Replacements in an antibody Fv against ferrous iron transport protein A

The binder covered a surface of bacterial ferrous iron transport protein A made up of strands, neighbouring loops, the edge of a helix and both ends of the chain. Hydrophobic side chains lay there among acidic and basic ones. The structures and binding outcomes described here were all computed, and none was measured.

Target sequence: MIKPLSMLKTGERGKIVRIEGGMMVIKRLTDLGFVPEQEVEVIRSAPRGPVAIKIKGAVYALGRGIADKIYVEEVHE

Starting Fv: VH: EVQLQQSGAELVKPGASVKLSCTSSGFFSYWDYVQWVKQRPEEGLEWIGRIYPGFGITKYDPKFQGKATITVDTSSNTAYLQLNSLTSEDTALYYCTRVLFFDNRIEEYWGQGTLVTVSA VL: DIQMTQSPASLSASVGETVTITCRASGNIYGYVSWFQQKQGKSPQLLVYSASNLADGVPSRFSGSGSGTQYSLKINSLQPEDFGTYYCQHGTVSPVTFGGGTKLEIK

Backbone model:
Amino acid sequence: MIKPLSMLKTGERGKIVRIEGGMMVIKRLTDLGFVPEQEVEVIRSAPRGPVAIKIKGAVYALGRGIADKIYVEEVHE
Amino acid sequence: EVQLQQSGAELVKPGASVKLSCTSSGFFSYWDYVQWVKQRPEEGLEWIGRIYPGFGITKYDPKFQGKATITVDTSSNTAYLQLNSLTSEDTALYYCTRVLFFDNRIEEYWGQGTLVTVSA
Amino acid sequence: DIQMTQSPASLSASVGETVTITCRASGNIYGYVSWFQQKQGKSPQLLVYSASNLADGVPSRFSGSGSGTQYSLKINSLQPEDFGTYYCQHGTVSPVTFGGGTKLEIK
Repeated sequence: MIKPLSMLKTGERGKIVRIEGGMMVIKRLTDLGFVPEQEVEVIRSAPRGPVAIKIKGAVYALGRGIADKIYVEEVHE
Repeated sequence: EVQLQQSGAELVKPGASVKLSCTSSGFFSYWDYVQWVKQRPEEGLEWIGRIYPGFGITKYDPKFQGKATITVDTSSNTAYLQLNSLTSEDTALYYCTRVLFFDNRIEEYWGQGTLVTVSA
Repeated sequence: DIQMTQSPASLSASVGETVTITCRASGNIYGYVSWFQQKQGKSPQLLVYSASNLADGVPSRFSGSGSGTQYSLKINSLQPEDFGTYYCQHGTVSPVTFGGGTKLEIK
């Protein structure tokens, strides 16, 4: 049920549960607003290539390696 | 295995405040959280709120906004629940819980509970 | 807010029977359900998370299932130590809501 952000499909949303990784990666992501319970939306996700996500109104492209380490609880309207 | 030790029972007067403690064995991980849960006699469980110790972020059930304040001291691995303006409705057993995430597994540990009695 | 309606409120069963406790949500909760057991005078303990995953150390006679708005906890071959009160809970992230509980008494 709690799944990597890379497993959300285009248009799906999630709330951040945790991020795995080194401290530099975590700091960069938290500076962009990737904090506990922050809602994120997948704008575009394909089996290969970056994952485009929206957080606090801004859009970022994440490498799949990073998106694999961001764990979310999926939410729906 | 994580163990949570809660502070002892409290007998307090209406209008007072009380601060309960919950000490965890081992250090908090960056993304773990501690929750507080209320159980009045012969009633069910009510979620009060949680704190993410690594971030200082708190979330509360709307019913407990203004009533409860959750804090943490990471150097002592201790979380706190402060309850303000106590009334008889606050007489309850208060549990702390700690939730840990590991490889998509969830581990959840509960303290023994602290009884707060509000009596004139 | 999601409301969790738990049924039955109380249940009597004999050792060896199979029982099922149900939790209904007021809207789709997508499997974000946990189940807890509280024995008399003790703290609650996690049994199941994410609808169907057994917590460590929980006997395999416990199982969780469901989807959408309806979720169940099943206890096969009821044992004397299984009596107590069972709660469902919605939400890993806030908001968090408990069901009203099911008191399980052994005949």

Binder residues are marked HC (heavy chain) or LC (light chain) and numbered sequentially along each chain, and unmarked residues belong to the target. Each design was built on, and compared with, the best design so far, initially the starting Fv.

Adding HC p.Trp31Val and LC p.Tyr30His was predicted to make binding much weaker. HC Trp31, in CDR-H1, had lain against Ile16 through Ile19, Val35 and Pro36 and hydrogen-bonded to the Ile19 backbone, while LC Tyr30, in CDR-L1, had rested on His76. The variant could not be docked reliably. Valine was probably too small for so broad a patch, although the histidine may also have contributed. Neither replacement was kept.

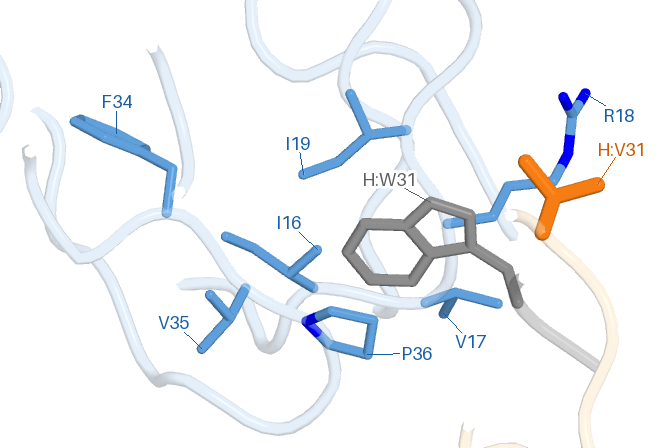
HC p.Trp31Val beside Ile16 through Ile19, Val35 and Pro36, with the old side chain gray, the new one orange and target residues blue. These views use one predicted model apiece and draw its polar contacts as dashes; the text goes by what most predictions agree on, which may be fewer bonds.

HC p.Arg50Gly, HC p.Ile57Asp and LC p.Tyr32Ile appeared in the model to impair binding severely. In CDR-H2, HC Arg50 had formed a salt bridge with Glu37 and HC Ile57 had touched Val35. LC Tyr32 had lain against Met1, Glu73 and Glu74, hydrogen-bonding to the backbones of Met1 and Glu74. No dependable pose emerged, so the damage could not be apportioned, and the design was dropped.

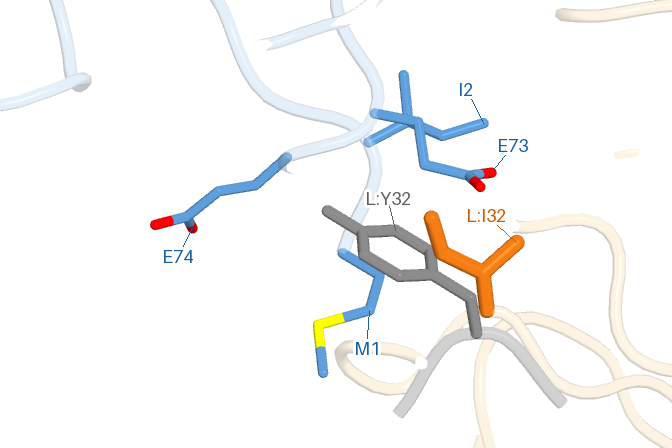
LC p.Tyr32Ile, laid onto the earlier pose, near Met1, Ile2, Glu73 and Glu74.

According to the calculation, HC p.Tyr52Val with LC p.Gly31Ile compromised binding badly. HC Tyr52 had covered Pro36 and Glu37 and hydrogen-bonded to the latter, whereas LC Gly31 had only grazed Met1. The binding position became uncertain. Valine has neither the reach nor the hydroxyl of tyrosine, which may explain part of the loss. The pair was discarded.

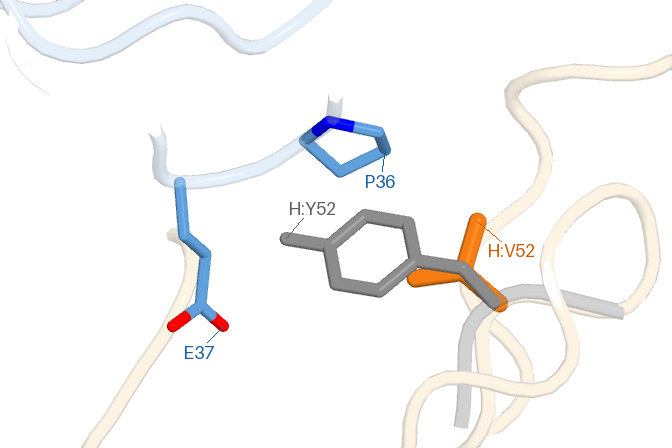
HC p.Tyr52Val next to Pro36 and Glu37.

Incorporating LC p.Gly31Asp and LC p.Ser94Leu was expected to reduce affinity sharply, and both were set aside. LC Ser94, in CDR-L3, had hydrogen-bonded to Lys15 and Glu37. Leucine cannot offer a hydroxyl to a carboxylate, and a side chain in place of LC Gly31 might have strained its loop. Without a trustworthy pose, both explanations remained guesses.

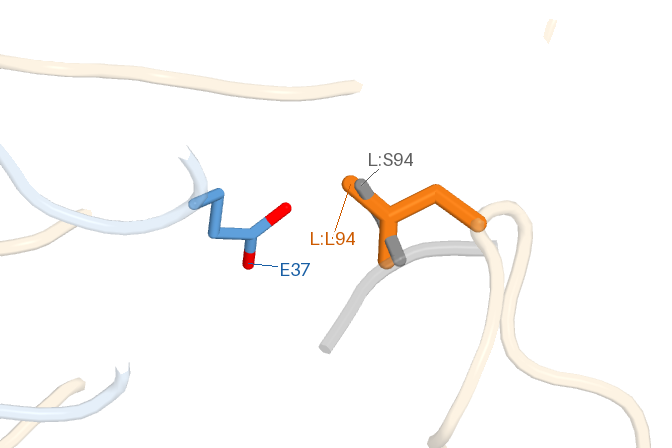
LC p.Ser94Leu, laid onto the earlier pose, beside Glu37.

The binder was next modified through HC p.Tyr52Lys, HC p.Lys59Tyr and LC p.Val93Arg, and its predicted affinity fell steeply. HC Tyr52 and HC Lys59 had both touched Glu37, and LC Val93 had sat among Lys15, Glu37 and Glu73. Extra positive charge near glutamates might seem attractive, but the arginine could also have been repelled by Lys15. The model found no convincing placement, and the starting Fv stood.

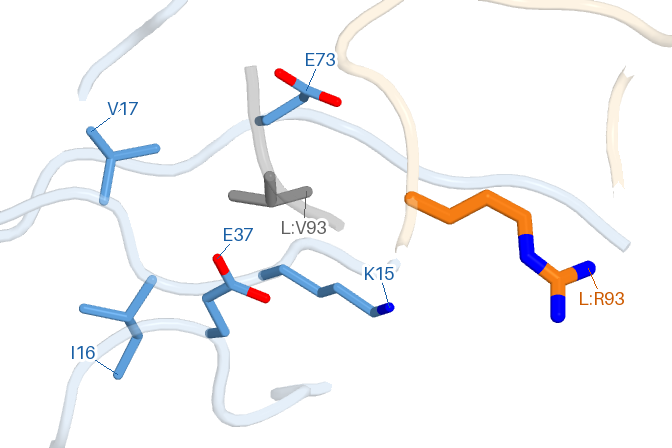
LC p.Val93Arg, laid onto the earlier pose, among Lys15, Val17, Glu37 and Glu73.

Adding HC p.Tyr52Asn and HC p.Lys59Tyr was computed to make binding far weaker. HC Asn52 still touched Pro36 but no longer reached Glu37. HC Tyr59 lay against Glu37 and hydrogen-bonded to the Pro36 backbone, and HC Tyr33 and HC Asp103 picked up contacts with Pro36 and Tyr71, respectively. These gains apparently could not make up for losing a hydrogen bond and a positive charge beside Glu37. The pair was not retained.

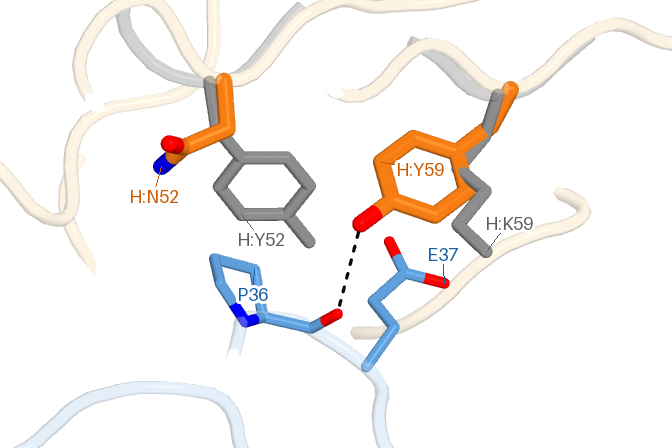
HC p.Tyr52Asn and HC p.Lys59Tyr with Pro36 and Glu37.

HC p.Tyr52Trp, HC p.Phe55Asn and LC p.Tyr30Lys appeared to impair modelled binding greatly. HC Phe55 had covered Thr30, Val35 and Pro36, a largely nonpolar patch that asparagine would probably suit poorly. The tyrosines that had met Glu37 and His76 were gone as well. With no reliable pose to separate these effects, all three replacements were left behind.

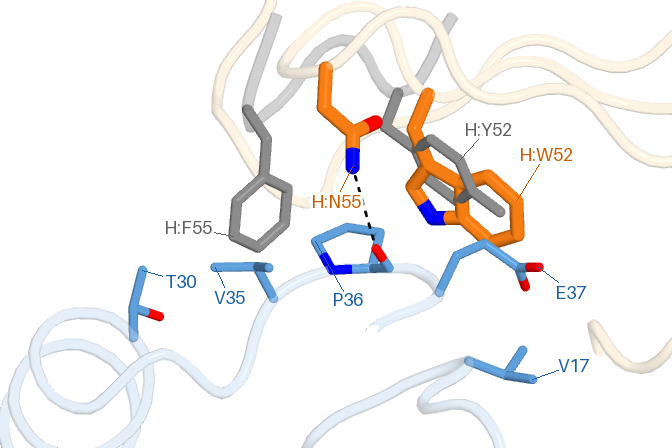
HC p.Tyr52Trp and HC p.Phe55Asn near Thr30, Val35, Pro36 and Glu37.

By the model's estimate, HC p.Ile106Val with LC p.Tyr30Gly compromised binding heavily. The smaller residues lost their respective contacts with Ile2 and His76, and the binder shifted. HC Tyr52 left Glu37 for the Val17 backbone, HC Ile57 moved from Val35 to Pro36, and HC Lys59 came close to the like-charged Lys15. Contacts at the target's chain ends may therefore have helped hold the whole pose. The starting Fv remained the best design so far.

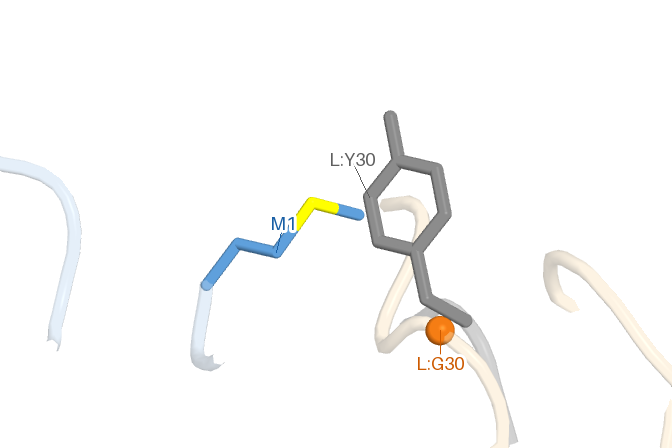
LC p.Tyr30Gly near Met1, with the old binder laid onto the new pose.

Incorporating HC p.Ser29Asp and HC p.Trp31Phe was predicted to boost affinity. Neither serine nor aspartate at HC position 29 touched the target consistently. HC Phe31 stayed against Arg18, Ile19 and Pro36 but gave up the tryptophan's other contacts, including its hydrogen bond. A compact ring may have fitted more comfortably, but the contacts did not explain the gain, and neither replacement was tested alone. Both were carried forward in the new best design so far.

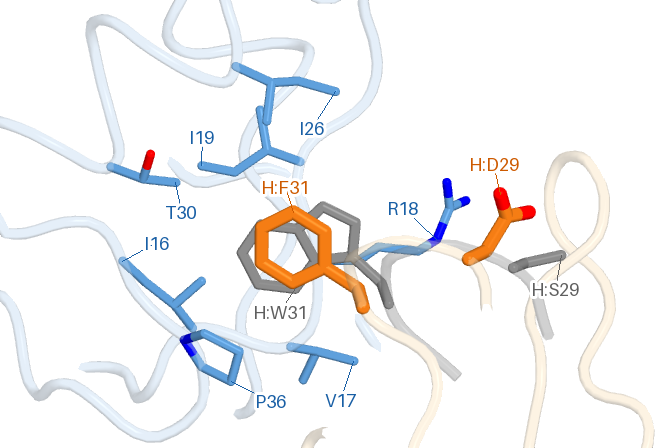
HC p.Trp31Phe and HC p.Ser29Asp, with target residues including Arg18, Ile19 and Pro36.

With HC p.Phe31Tyr, LC p.Gly91Asn and LC p.Val93Ile, computed affinity fell a long way. HC Tyr31 added a contact with Val17 and a hydrogen bond to the Phe34 backbone, and LC Asn91, like the glycine, only brushed Glu73. LC Ile93, however, lost the valine's hold on Lys15, Glu37 and Glu73, and the backbone of LC Thr92 bonded to Lys15 instead of Glu73. Disruption of CDR-L3 plausibly outweighed the new contacts, and the set was rejected.

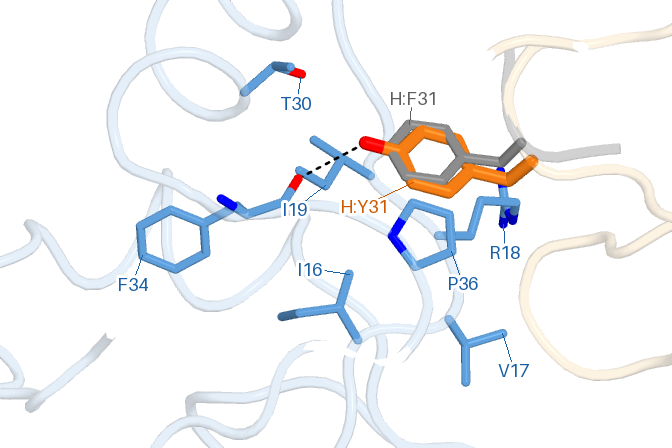
HC p.Phe31Tyr among Val17, Arg18, Ile19, Phe34 and Pro36.

Adding HC p.Tyr30Val, HC p.Asp103Leu and LC p.Thr92Met was expected to leave binding about the same. HC Val30 scarcely reached Ile26, which the tyrosine had covered, but HC Phe31 now touched it. HC Leu103 lacked the aspartate's backbone hydrogen bond to Arg18. LC Met92 kept the Ile2 contact and the backbone bond to Glu73, while losing Val17 and the side-chain bond to Glu73. These positions seemed tolerant, unless opposing effects cancelled. The best design so far was unchanged.

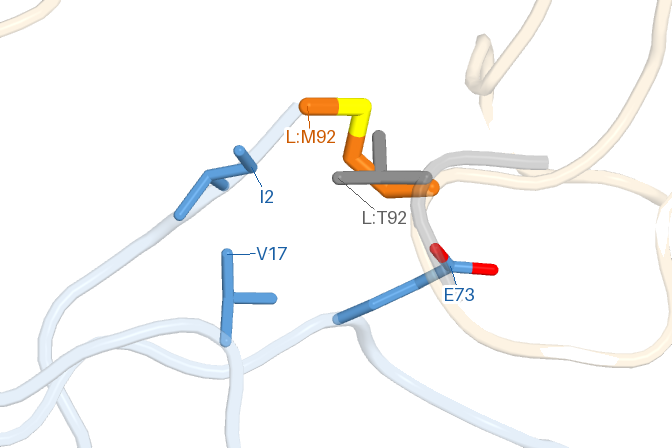
LC p.Thr92Met beside Ile2, Val17 and Glu73.

HC p.Asn104Leu with LC p.Ser50Arg appeared to impair predicted binding. In CDR-H3, the asparagine had only skimmed Arg18, whereas HC Leu104 settled against Ile2 and Tyr71. LC Arg50, in CDR-L2, lost the serine's faint contact with Met1. HC Asp29 gained a salt bridge with Arg18, but LC Thr92 lost its hydrogen bonds to Glu73, which perhaps cost more than the new contacts returned. Neither replacement was adopted.

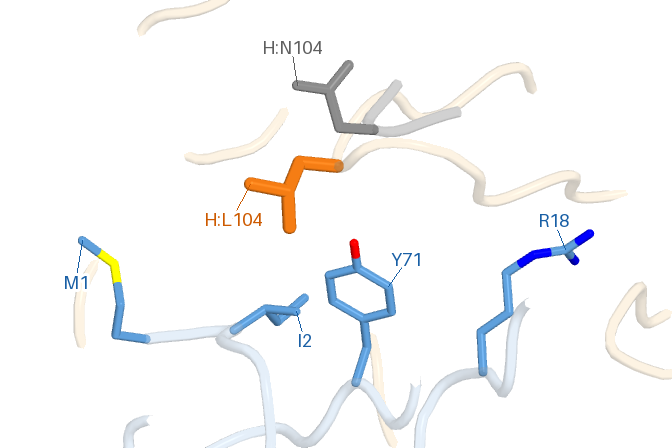
HC p.Asn104Leu near Ile2, Arg18 and Tyr71.

In the calculation, HC p.Tyr30Trp with HC p.Arg50Gly compromised binding severely. HC Trp30 extended along the helix, touching Met23 as well as Ile26. HC Gly50 could not form the salt bridge to Glu37, and backbone hydrogen bonds from HC Asp103 to Arg18 and from LC Thr92 to Glu73 also disappeared. The missing salt bridge was the likeliest cause, and the pair was abandoned.

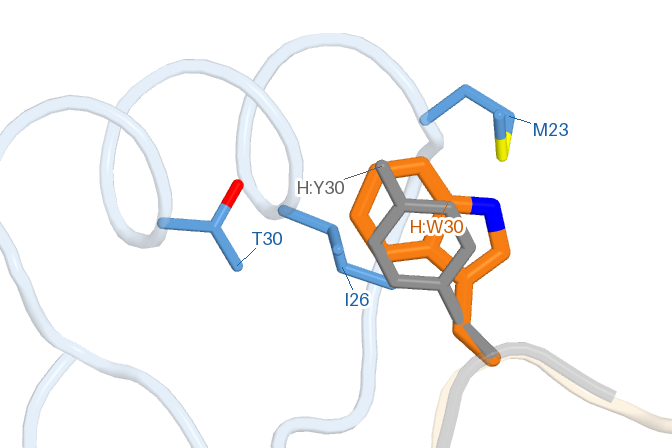
HC p.Tyr30Trp against Met23, Ile26 and Thr30.

Incorporating HC p.Arg50Leu and LC p.Tyr32Ser was predicted to reduce affinity greatly. Leucine, like glycine, left Glu37 without its salt bridge. LC Ser32 barely reached Met1, giving up the tyrosine's hydrogen bonds and its contacts with Ile2, Glu73 and Glu74. Each chain had probably lost an anchor, and neither replacement was kept.

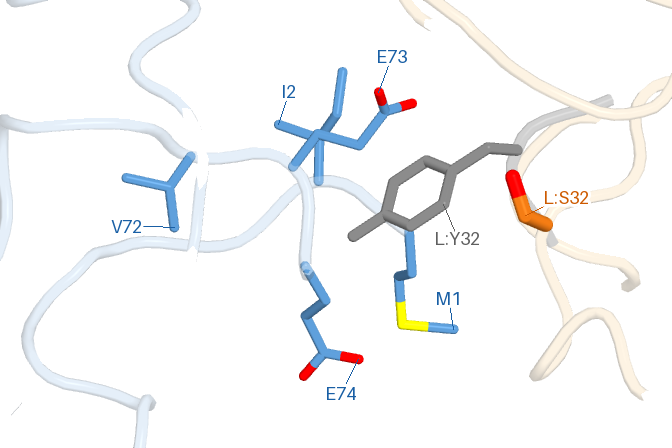
LC p.Tyr32Ser near Met1, Ile2, Glu73 and Glu74.

After HC p.Ile57Val and LC p.Tyr30Ile, the binder's modelled affinity fell. The shorter HC Val57 left Val35 and only grazed Pro36. LC Ile30 still touched His76, and it added a contact with Glu74 and a backbone hydrogen bond to Met1. The lost hydrophobic contact at Val35 may have mattered more than these gains, though the missing tyrosine ring could also have counted. The design was dropped.

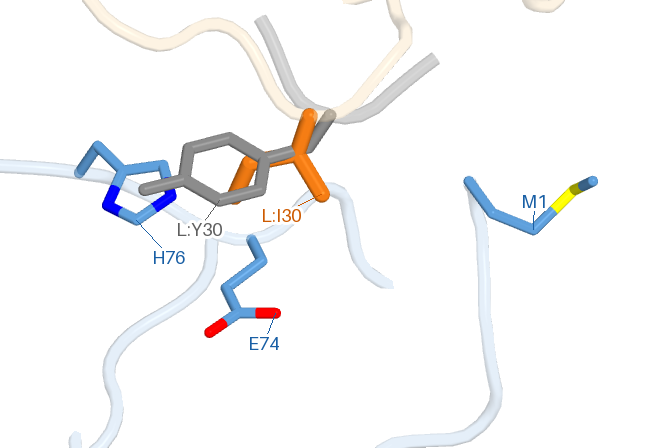
LC p.Tyr30Ile with Met1, Glu74 and His76.

Adding HC p.Phe101Leu, LC p.Tyr32Arg and LC p.Val93Leu was predicted to make binding tighter. HC Leu101 kept Val17 but released Arg18. LC Arg32 gave up Met1 and Ile2, preserved the hydrogen bond to the Glu74 backbone and formed a salt bridge with Glu73. LC Leu93 added Val17 to the valine's neighbours Lys15, Glu37 and Glu73, although it and LC Thr92 lost their backbone bonds to Glu73. Charge pairing and the leucine's longer reach were plausible sources of the gain, but no replacement was isolated. All three were carried forward.

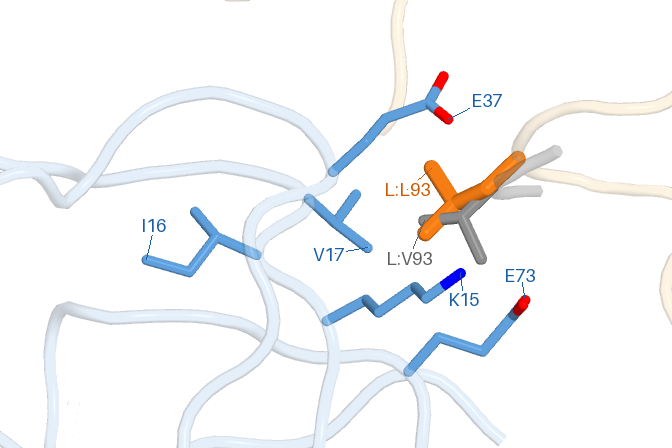
LC p.Val93Leu among Lys15, Val17, Glu37 and Glu73.

That design was the best overall, combining HC p.Ser29Asp, HC p.Trp31Phe, HC p.Phe101Leu, LC p.Tyr32Arg and LC p.Val93Leu. Its interface was modelled with confidence, and it was predicted to bind far better than the starting Fv.

Final Fv: VH: EVQLQQSGAELVKPGASVKLSCTSSGFFDYFDYVQWVKQRPEEGLEWIGRIYPGFGITKYDPKFQGKATITVDTSSNTAYLQLNSLTSEDTALYYCTRVLLFDNRIEEYWGQGTLVTVSA VL: DIQMTQSPASLSASVGETVTITCRASGNIYGRVSWFQQKQGKSPQLLVYSASNLADGVPSRFSGSGSGTQYSLKINSLQPEDFGTYYCQHGTLSPVTFGGGTKLEIK

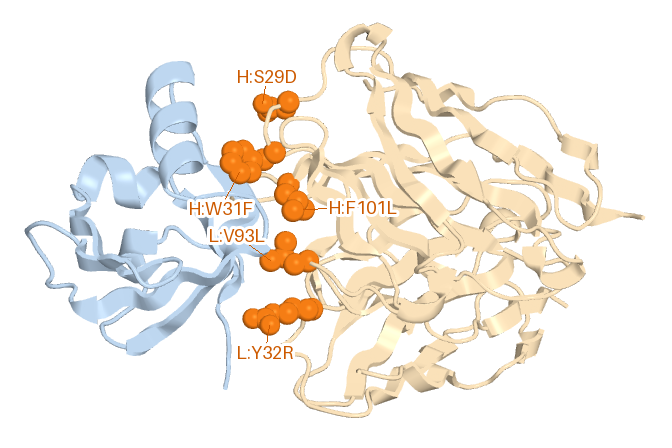
The whole final complex, with the target pale blue, the binder pale orange and side chains that differ from the start shown as orange spheres.

Because replacements always came in groups, the lessons about single positions were inferences. The predictions favored surrounding Glu37 with a positive charge at HC Arg50, hydroxyls at HC Tyr52 and LC Ser94, and the long side chain of HC Lys59. Near Glu73 and Glu74, they favored a long hydrogen-bond donor at LC position 32, either tyrosine or, in the best design, arginine.

For the nonpolar surface, they favored HC Phe31 against Arg18, Ile19 and Pro36, HC Phe55 and HC Ile57 over Val35, and leucines at HC position 101 and LC position 93 against Val17. LC Tyr30 was favored beside His76, while HC positions 30 and 103 and LC position 92 seemed more forgiving. The predictions argued against removing partners of Glu37, shortening LC residue 32, putting small or polar residues over Val35, and placing arginine or isoleucine at LC position 93. New contacts elsewhere did not rescue designs that gave up their hold on Glu37.